User: How does a small helical binder grip a site made largely of helical leucines, edged by lysines and threonines? It has to cover greasy surface while accommodating the polar rim. The target is a bacterial limonene-1,2-epoxide hydrolase catalytic domain protein.

Target sequence: MNSREEKEQLITDFYTAFINRDAEKMVSYYDDDIVFNDPIFKNLKGEEAKDMWRMLLSSPTEVKVSFSNVEANGIKGSANWEAIYPFSKTGNTVHNKIKAQFEFENGKIIRHTDDFDLWKWSGMALGISGKLLGWTSLLQNKVRDTAQQNLDKYRESKK

Starting binder: SDIEALAGLFKPEDGPAVQKLTKRLTKKYEKLVKSADGNSKKGRKKKKRYRQQISVLNMLLAALDKKAQ

Predicted structure:
Amino acid sequence: MNSREEKEQLITDFYTAFINRDAEKMVSYYDDDIVFNDPIFKNLKGEEAKDMWRMLLSSPTEVKVSFSNVEANGIKGSANWEAIYPFSKTGNTVHNKIKAQFEFENGKIIRHTDDFDLWKWSGMALGISGKLLGWTSLLQNKVRDTAQQNLDKYRESKK
Amino acid sequence: SDIEALAGLFKPEDGPAVQKLTKRLTKKYEKLVKSADGNSKKGRKKKKRYRQQISVLNMLLAALDKKAQ
């Protein structure tokens, strides 16, 4: 398998592990110095980034995952993926559409950046009030702060 | 509810900033109600939507005020 095919297979295996709810397999593709970002979680590094996925998959709530358009070129890769789940605070269905970008080093993912429309997410998760306020930095920062607090609590509970 | 979940993200010290923003948005939608064409089906549908949004914003203001007490 050439270098491009190996990286594309790594991305495929990452999302396959996600679909199978195998958090340890999923994070095993991350380098120990991984840096993760998305619109909600900013600059998660190393074990904290791995713990975010472990936290997500420790929930009894099932996330329906699909992915497509797996590509790699040089040290970079990309995919599109989608998640369908009930938002815990409201029970509203979220159907999030995410563009993922990856960087690779030594057969591992060293950087993973997900991008999605946080305003659209807020409308799905929080209804009309989220649609009306979700573009504002005020609400976006509170969503980010709450998510980080939940991750911090999860990480503390493991000790 | 959606409104309670959103209000629950804010602490009491956030109240003035969120209330100011919510009141500004309410005023914006009140102006949009006045400017929408009440003589067309499309315009009447817009007025109804804007009034619903105003109602949601007012309920959010009430929820935020209750938290501050």
């Amino acid at each position: 398998m050439n270098s491009r095919e190996e990286k594309e297979q790594l991305i495929t295996d990452f999302y396959t592990a996600f679909i199978n709810r195998d958090a340890e397999k999923m994070v095993s593709y991350y380098d120990d110095d991984i840096v993760f970002n998305d619109p909600i979680f900013k600059n998660l590094k190393g074990e904290e980034a791995k713990d975010m996925w472990r936290m997500l998959l420790s929930s009894p709530t099932e996330v329906k995952v699909s992915f497509s358009n797996v590509e790699a070129n040089g040290i970079k890769g990309s995919a599109n993926w989608e998640a369908i789940y009930p938002f815990s605070k409201t029970g509203n269905t979220v159907h999030n559409k995410i563009k993922a970008q990856f960087e690779f080093e030594n057969g591992k993912i060293i950087r993973h950046t997900d991008d999605f429309d946080l305003w659209k997410w807020s409308g799905m998760a929080l209804g009309i009030s989220g649609k009306l306020l979700g573009w504002t930095s005020l609400l976006q920062n509170k969503v980010r702060d709450t998510a980080q607090q939940n991750l911090d609590k999860y990480r503390e509970s493991k000790k | 509810s959606d409104i309670e979940a959103l209000a629950g993200l804010f602490k009491p010290e956030d109240g003035p900033a969120v209330q100011k923003l919510t009141k500004r948005l309410t005023k914006k939608y009140e102006k949009l109600v006045k400017s929408a064409d009440g003589n067309s089906k499309k315009g009447r549908k817009k007025k109804k939507r804007y009034r619903q949004q105003i109602s949601v914003l007012n309920m959010l203001l009430a929820a935020l005020d209750k938290k501050a007490q």

Reply: The starting design uses three helices. Binder L6 and F10 lie against target L139 and its neighbours, binder D14 pairs with target K142, and the third helix covers target I128 and L132. All structures and binding effects here are computed, with no experimental test behind them.

User: What happens to the binder with D2E, L21G and L25A?

Reply: Predicted binding is greatly reduced. In the start, D2 in helix 1 hydrogen-bonds to target N92, while both helix 2 leucines touch target L133. The mutant has no reliable placement. Stripping nonpolar surface and putting glycine in a helix could both hurt.

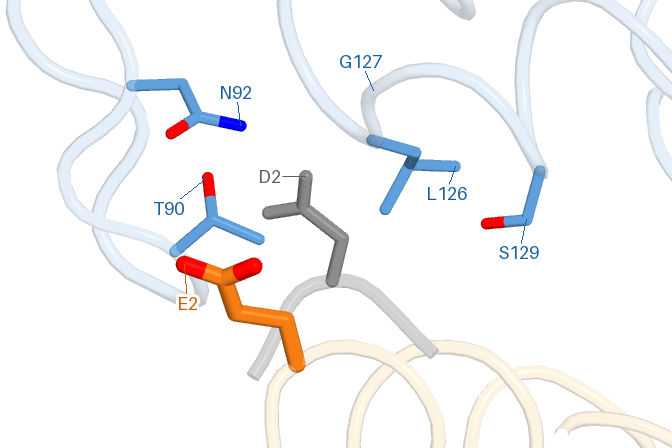
D2E is overlaid on the earlier pose near target N92 and L126, with the old side chain gray, the new one orange and target residues blue. Throughout, dashed lines are the polar contacts of just the one model drawn; a bond that most other predictions lack is treated as absent in the text.

User: And D2N, L9F and G15V?

Reply: This mutant is predicted to bind far more weakly. Originally D2 meets target N92 and L126, L9 in helix 1 meets target T146, and G15 in helix 2 has no lasting partner. No dependable complex emerges to show which edit is responsible.

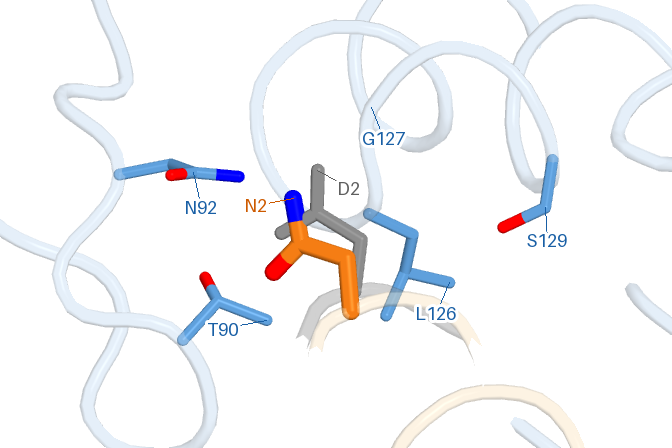
D2N is superimposed on the earlier pose beside target N92 and L126.

User: What about L21V, V56W and L57W?

Reply: Together they are predicted to diminish binding sharply. L21 normally touches target L133 and T136, while V56 and L57 in helix 3 share target L132. The new arrangement is uncertain, but adjacent tryptophans may be too bulky here.

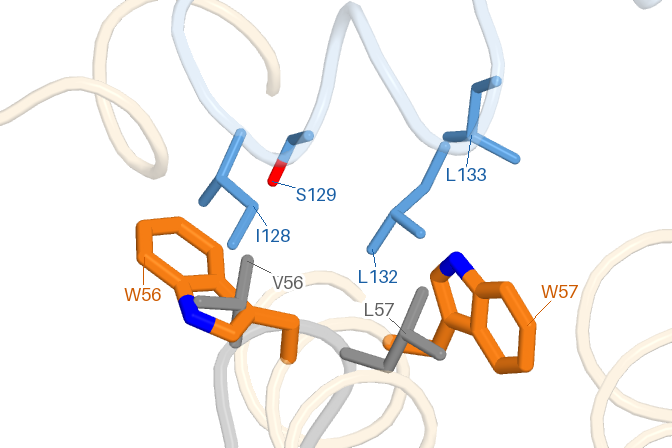
V56W and L57W appear with target I128, S129, L132 and L133.

User: What does D14Q do alone?

Reply: It is predicted to diminish binding greatly. D14, in helix 2, forms a salt bridge with target K142, and the mutant cannot be placed with confidence. Glutamine can hydrogen-bond but has no negative charge, which suggests that the charge pair helps position the binder.

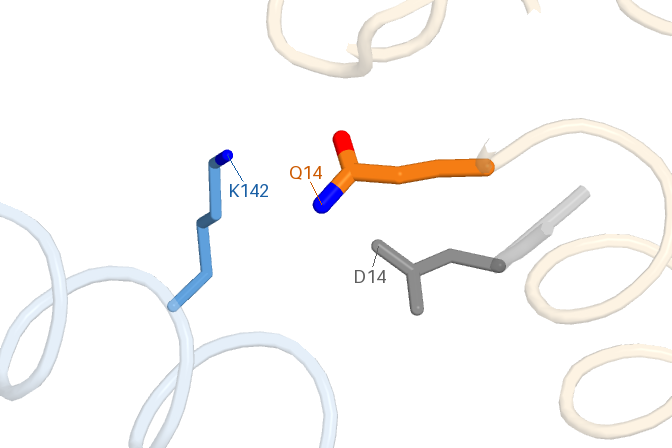
D14Q is shown with target K142.

User: How do D2Q, A5N and L21H fare?

Reply: Predicted binding is again much reduced, with no trustworthy pose. The edits alter the partner of target N92, a helix 1 alanine grazing target K89, and the leucine against target L133. Polar histidine may suit that last spot poorly, though its effect is not isolated.

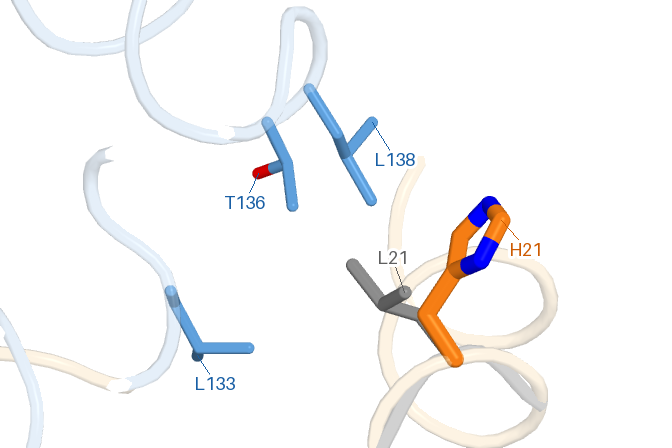
L21H is laid onto the earlier pose near target L133, T136 and L138.

User: And L21V by itself?

Reply: Predicted binding is essentially unchanged. Valine trades target L133 and T136 for L138, and binder L9 picks up target K89. A smaller nonpolar residue seems acceptable, which points to the tryptophans as the earlier problem. The start remains the incumbent, the best design so far.

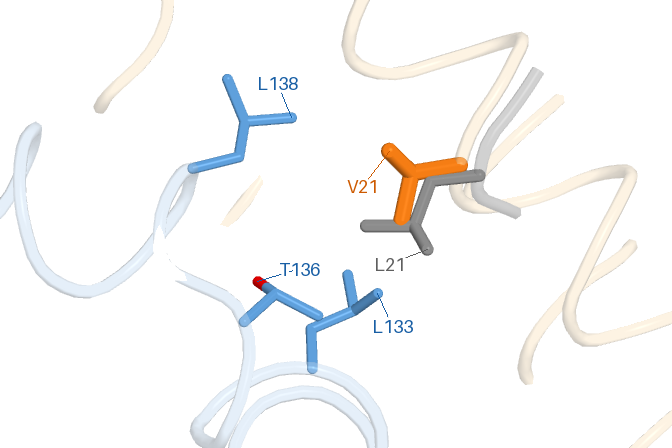
L21V appears among target L133, T136 and L138.

User: What follows from L9S with D14S?

Reply: The pair is predicted to bind much more weakly. Serine is too short to mimic L9 against target T146 and lacks the charge that D14 offers target K142. No convincing pose results, consistent with the earlier loss of that aspartate.

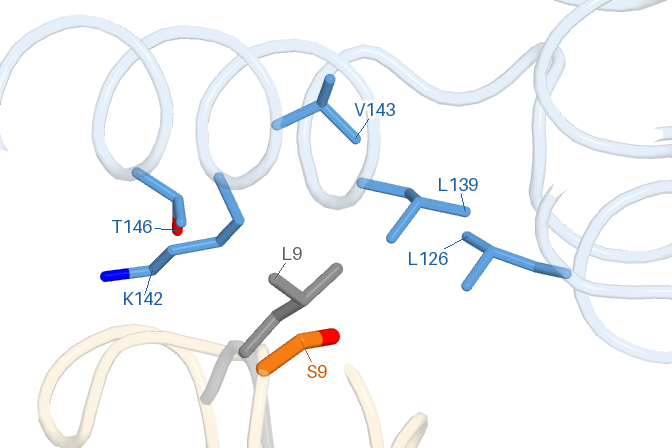
L9S is overlaid on the earlier pose near target L139, K142 and T146.

User: How about S1N and V56T?

Reply: Predicted binding stays about level, and neither edit is kept. Position 1 has no stable contact either way, while T56 meets target I128, S129 and L132 just as valine does. Threonine's similar branched shape probably preserves the fit.

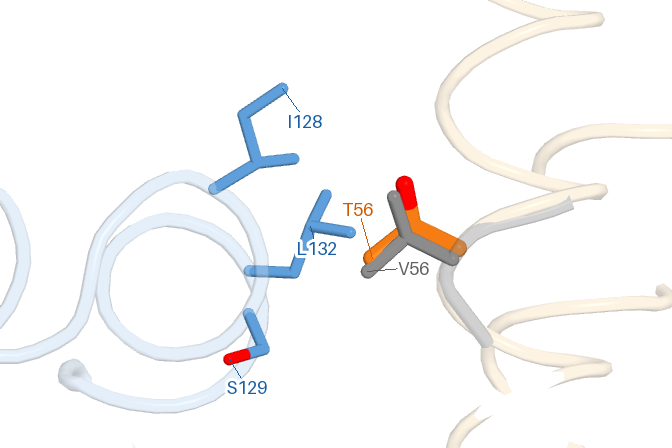
V56T is drawn with target I128, S129 and L132.

User: What if V56T comes with D2N and E30K?

Reply: Predicted binding is heavily reduced, and the pose is unresolved. Since V56T is tolerated in the previous mutant, suspicion falls on neutralizing D2 beside target N92 or reversing the charge of E30, a helix 2 residue without a regular target partner.

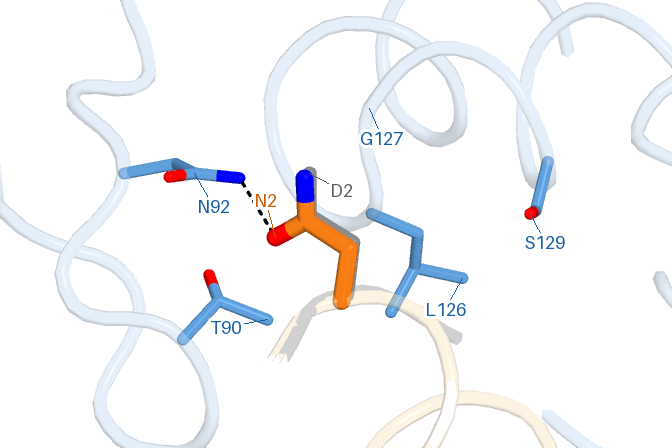
D2N is shown near target T90, N92 and L126.

User: And D2F, L60I and D65E?

Reply: This mutant is predicted to bind more weakly. F2 loses the hydrogen bond to target N92 and only skims L126. In helix 3, I60 loses a faint touch on target L133, and position 65 stays out of contact. Binder R49 and Q52 gain target L132, with R49 also hydrogen-bonding to the K131 backbone, but binder Y29 leaves L132, and binder L6 and L21 leave L133. The gains apparently fail to compensate.

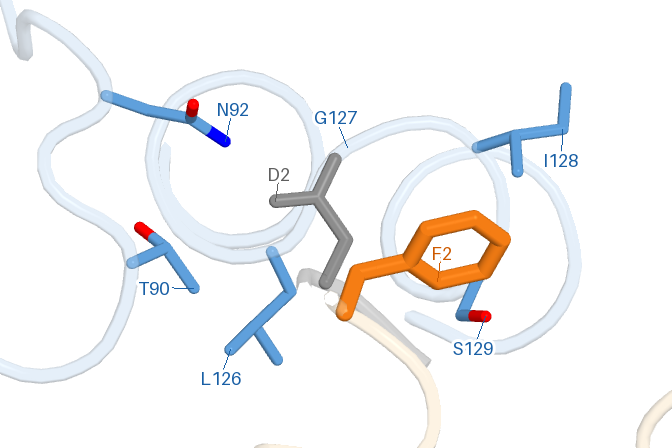
D2F appears with target N92, L126, I128 and S129.

User: What do D2P and L21R do?

Reply: They are predicted to diminish binding severely, leaving no credible placement. Proline cannot reproduce aspartate's hydrogen bond to target N92, and arginine puts charge where leucine meets target L133. Either could be costly.

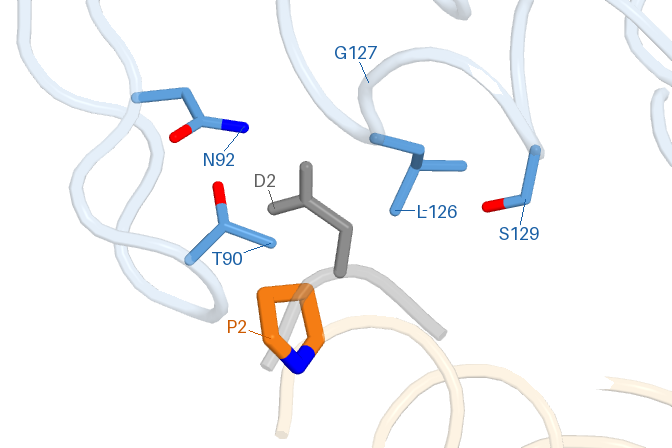
D2P is superimposed on the earlier pose by target N92 and L126.

User: What about L9F alone?

Reply: It is predicted to boost binding greatly. Where leucine meets only target T146, phenylalanine also reaches K89, L126, L139, K142 and V143. The broad ring appears to fill a pocket lined by nonpolar side chains and the hydrocarbon stems of lysines. Its earlier setback therefore probably reflects the accompanying edits. This mutant becomes the incumbent.

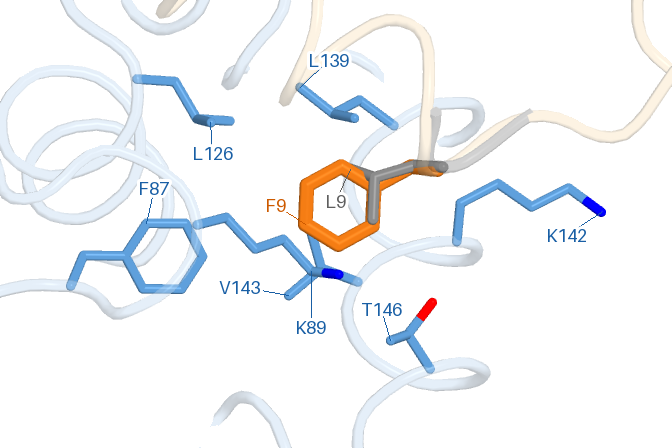
L9F is shown among target F87, K89, L126, L139, K142, V143 and T146.

User: On that incumbent, what does L60F do?

Reply: Predicted binding is roughly unchanged, so L60 stays. Leucine here now rests on target L133, as does phenylalanine. The ring finds no new partner, while binder L6, A17 and L25 lose target L126, L138 and L133, respectively.

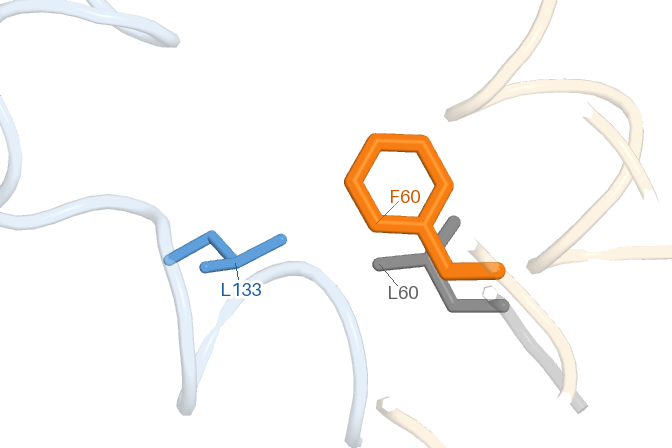
L60F is drawn beside target L133.

User: And F9T, K23R and Q53E?

Reply: Predicted binding is reduced by a wide margin. T9 gives up all of the ring's contacts, and position 23 in helix 2 still has none. The binder adopts a different pose, with E53 in helix 3 leaving target L132 to touch T136 and hydrogen-bond to S137. Emptying the pocket is a likely cause, although the other edits may contribute.

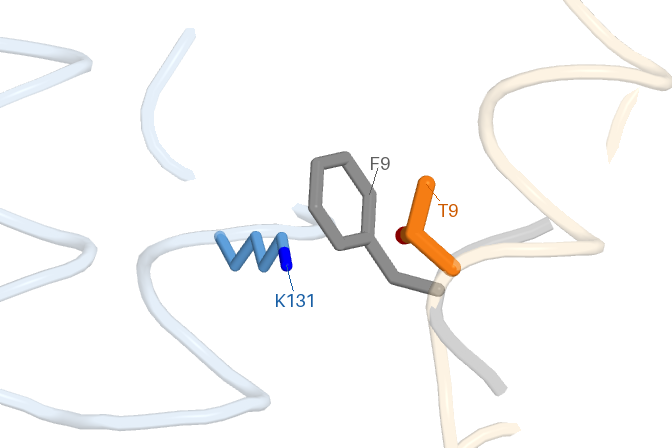
F9T is shown near target K131, with the old binder laid onto the new pose.

User: How does Q53H with L57Q compare?

Reply: It is predicted to bind more weakly. H53 keeps target L132, but Q57 loses it and merely brushes L133. Binder F9, V18 and L25 also lose target K89, L138 and L133, respectively. A polar amide probably covers this leucine patch less well.

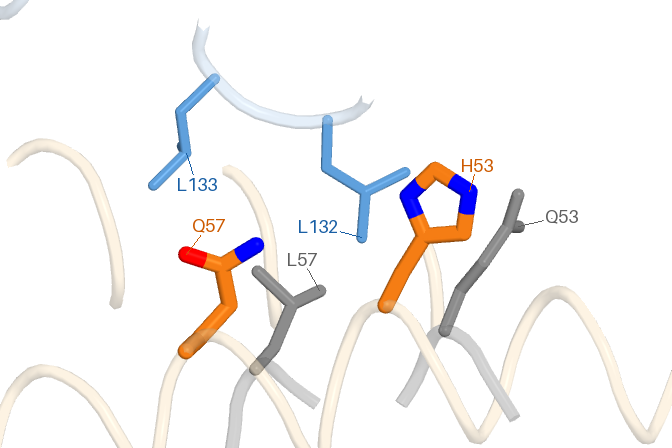
Q53H and L57Q appear with target L132 and L133.

User: What about V56A?

Reply: This edit is predicted to diminish binding sharply. Valine spans target I128, S129 and L132, whereas alanine hardly reaches S129. Binder L6 also loses target L126 and L133, and binder A17 loses L138. Given the tolerance of threonine, position 56 seems to need a compact, branched shape.

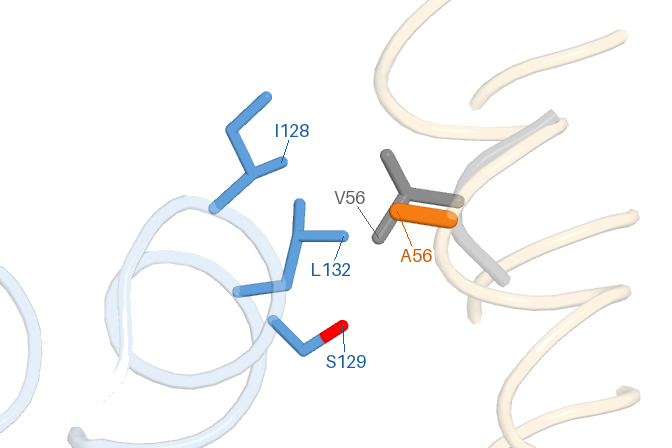
V56A is shown against target I128, S129 and L132.

User: And Y29F with L60I?

Reply: Predicted binding is improved, and both edits enter the incumbent. F29 in helix 2 keeps target L132, I60 shifts from target L133 to S129, and binder L25 loses L133. Removing a hydroxyl beside a leucine may help, but the contacts do not clearly explain the gain, and neither edit is tested alone.

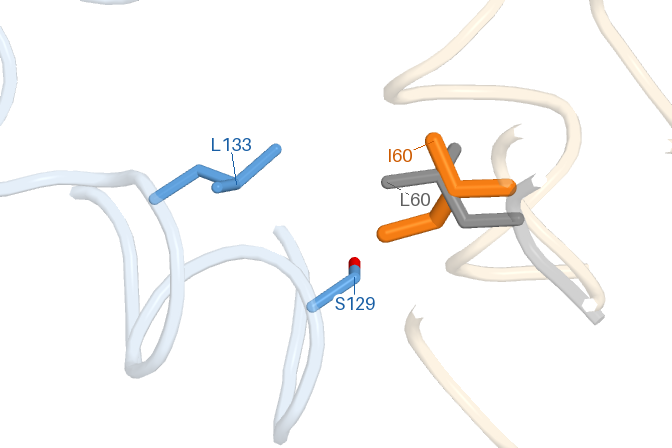
L60I is drawn with target S129 and L133.

User: What happens with S1Y and L21F?

Reply: The mutant is predicted to bind far more weakly and has no well-defined pose. In the incumbent, S1 grazes target T90, and L21 nestles against target L133, T136 and L138. An aromatic ring might crowd either spot.

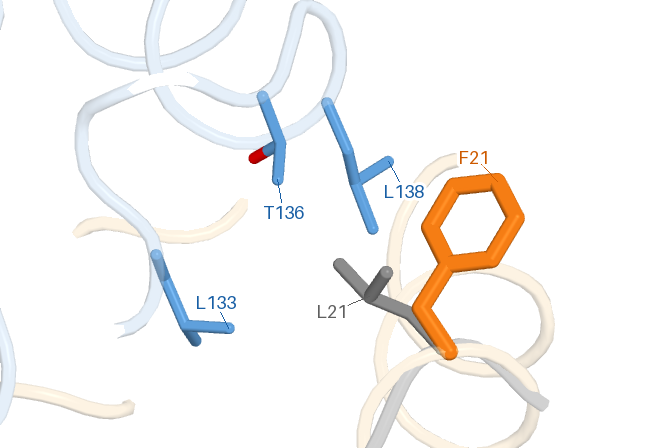
L21F is overlaid on the earlier pose near target L133, T136 and L138.

User: How about G15V, A17K and Q53Y?

Reply: This mutant is predicted to bind more tightly, and all three edits are kept. V15 remains out of contact, K17 touches target L138 as alanine does, and Y53 adds target I128 to L132. Binder Q52 also gains I128, while binder V18 and L21 lose target L138 and L133, respectively. Wider coverage by tyrosine is a plausible reason, but the credit belongs to the set.

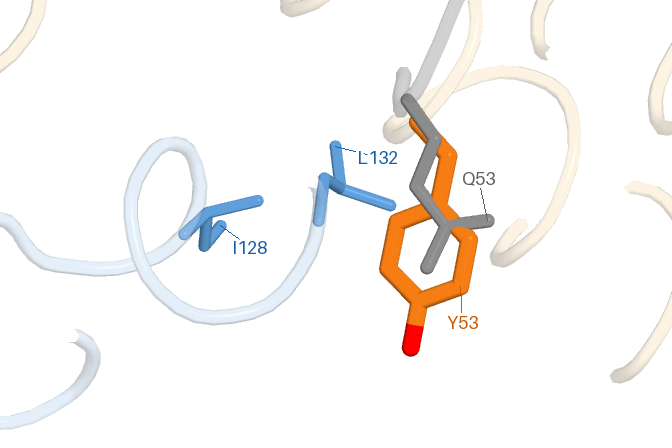
Q53Y appears beside target I128 and L132.

User: Which design is best overall, and what does this target want?

Reply: The best carries L9F, G15V, A17K, Y29F, Q53Y and L60I. It has a confidently modelled interface and is predicted to bind far more tightly than the start.

Final binder: SDIEALAGFFKPEDVPKVQKLTKRLTKKFEKLVKSADGNSKKGRKKKKRYRQYISVLNMILAALDKKAQ

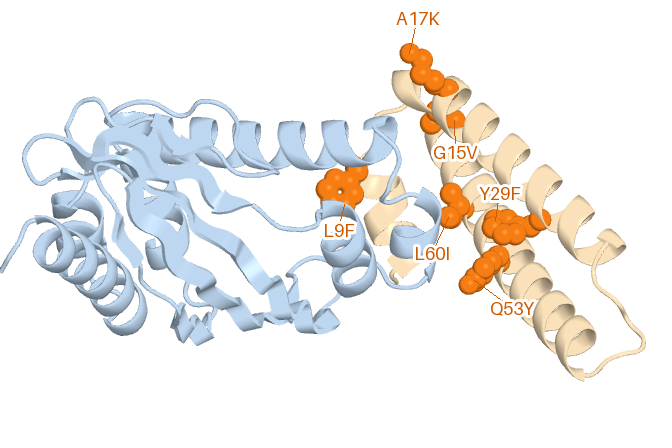
The whole final complex shows the target in pale blue and the binder in pale orange, with side chains that differ from the start as orange spheres.

The predictions most clearly favor phenylalanine at binder position 9, in the pocket around target L126, L139 and V143; a negative charge at 14, opposite target K142; and a compact branched residue at 56, against target I128, S129 and L132. Binder L6 and F10 supply nonpolar contact around that pocket.

With less certainty, they favor a modest aliphatic residue at binder position 21, I60 against target S129 and L133, and F29, Y53 and L57 around target L132. Keeping binder D2 beside target N92 looks prudent, since every mutant replacing it is predicted to bind more weakly, though always alongside other edits.

They argue against neutralizing binder position 14 or shrinking 56. Combined edits also caution against small polar residues at 9, tryptophans at 56 and 57, glutamine at 57, and glycine, charged or aromatic residues at 21.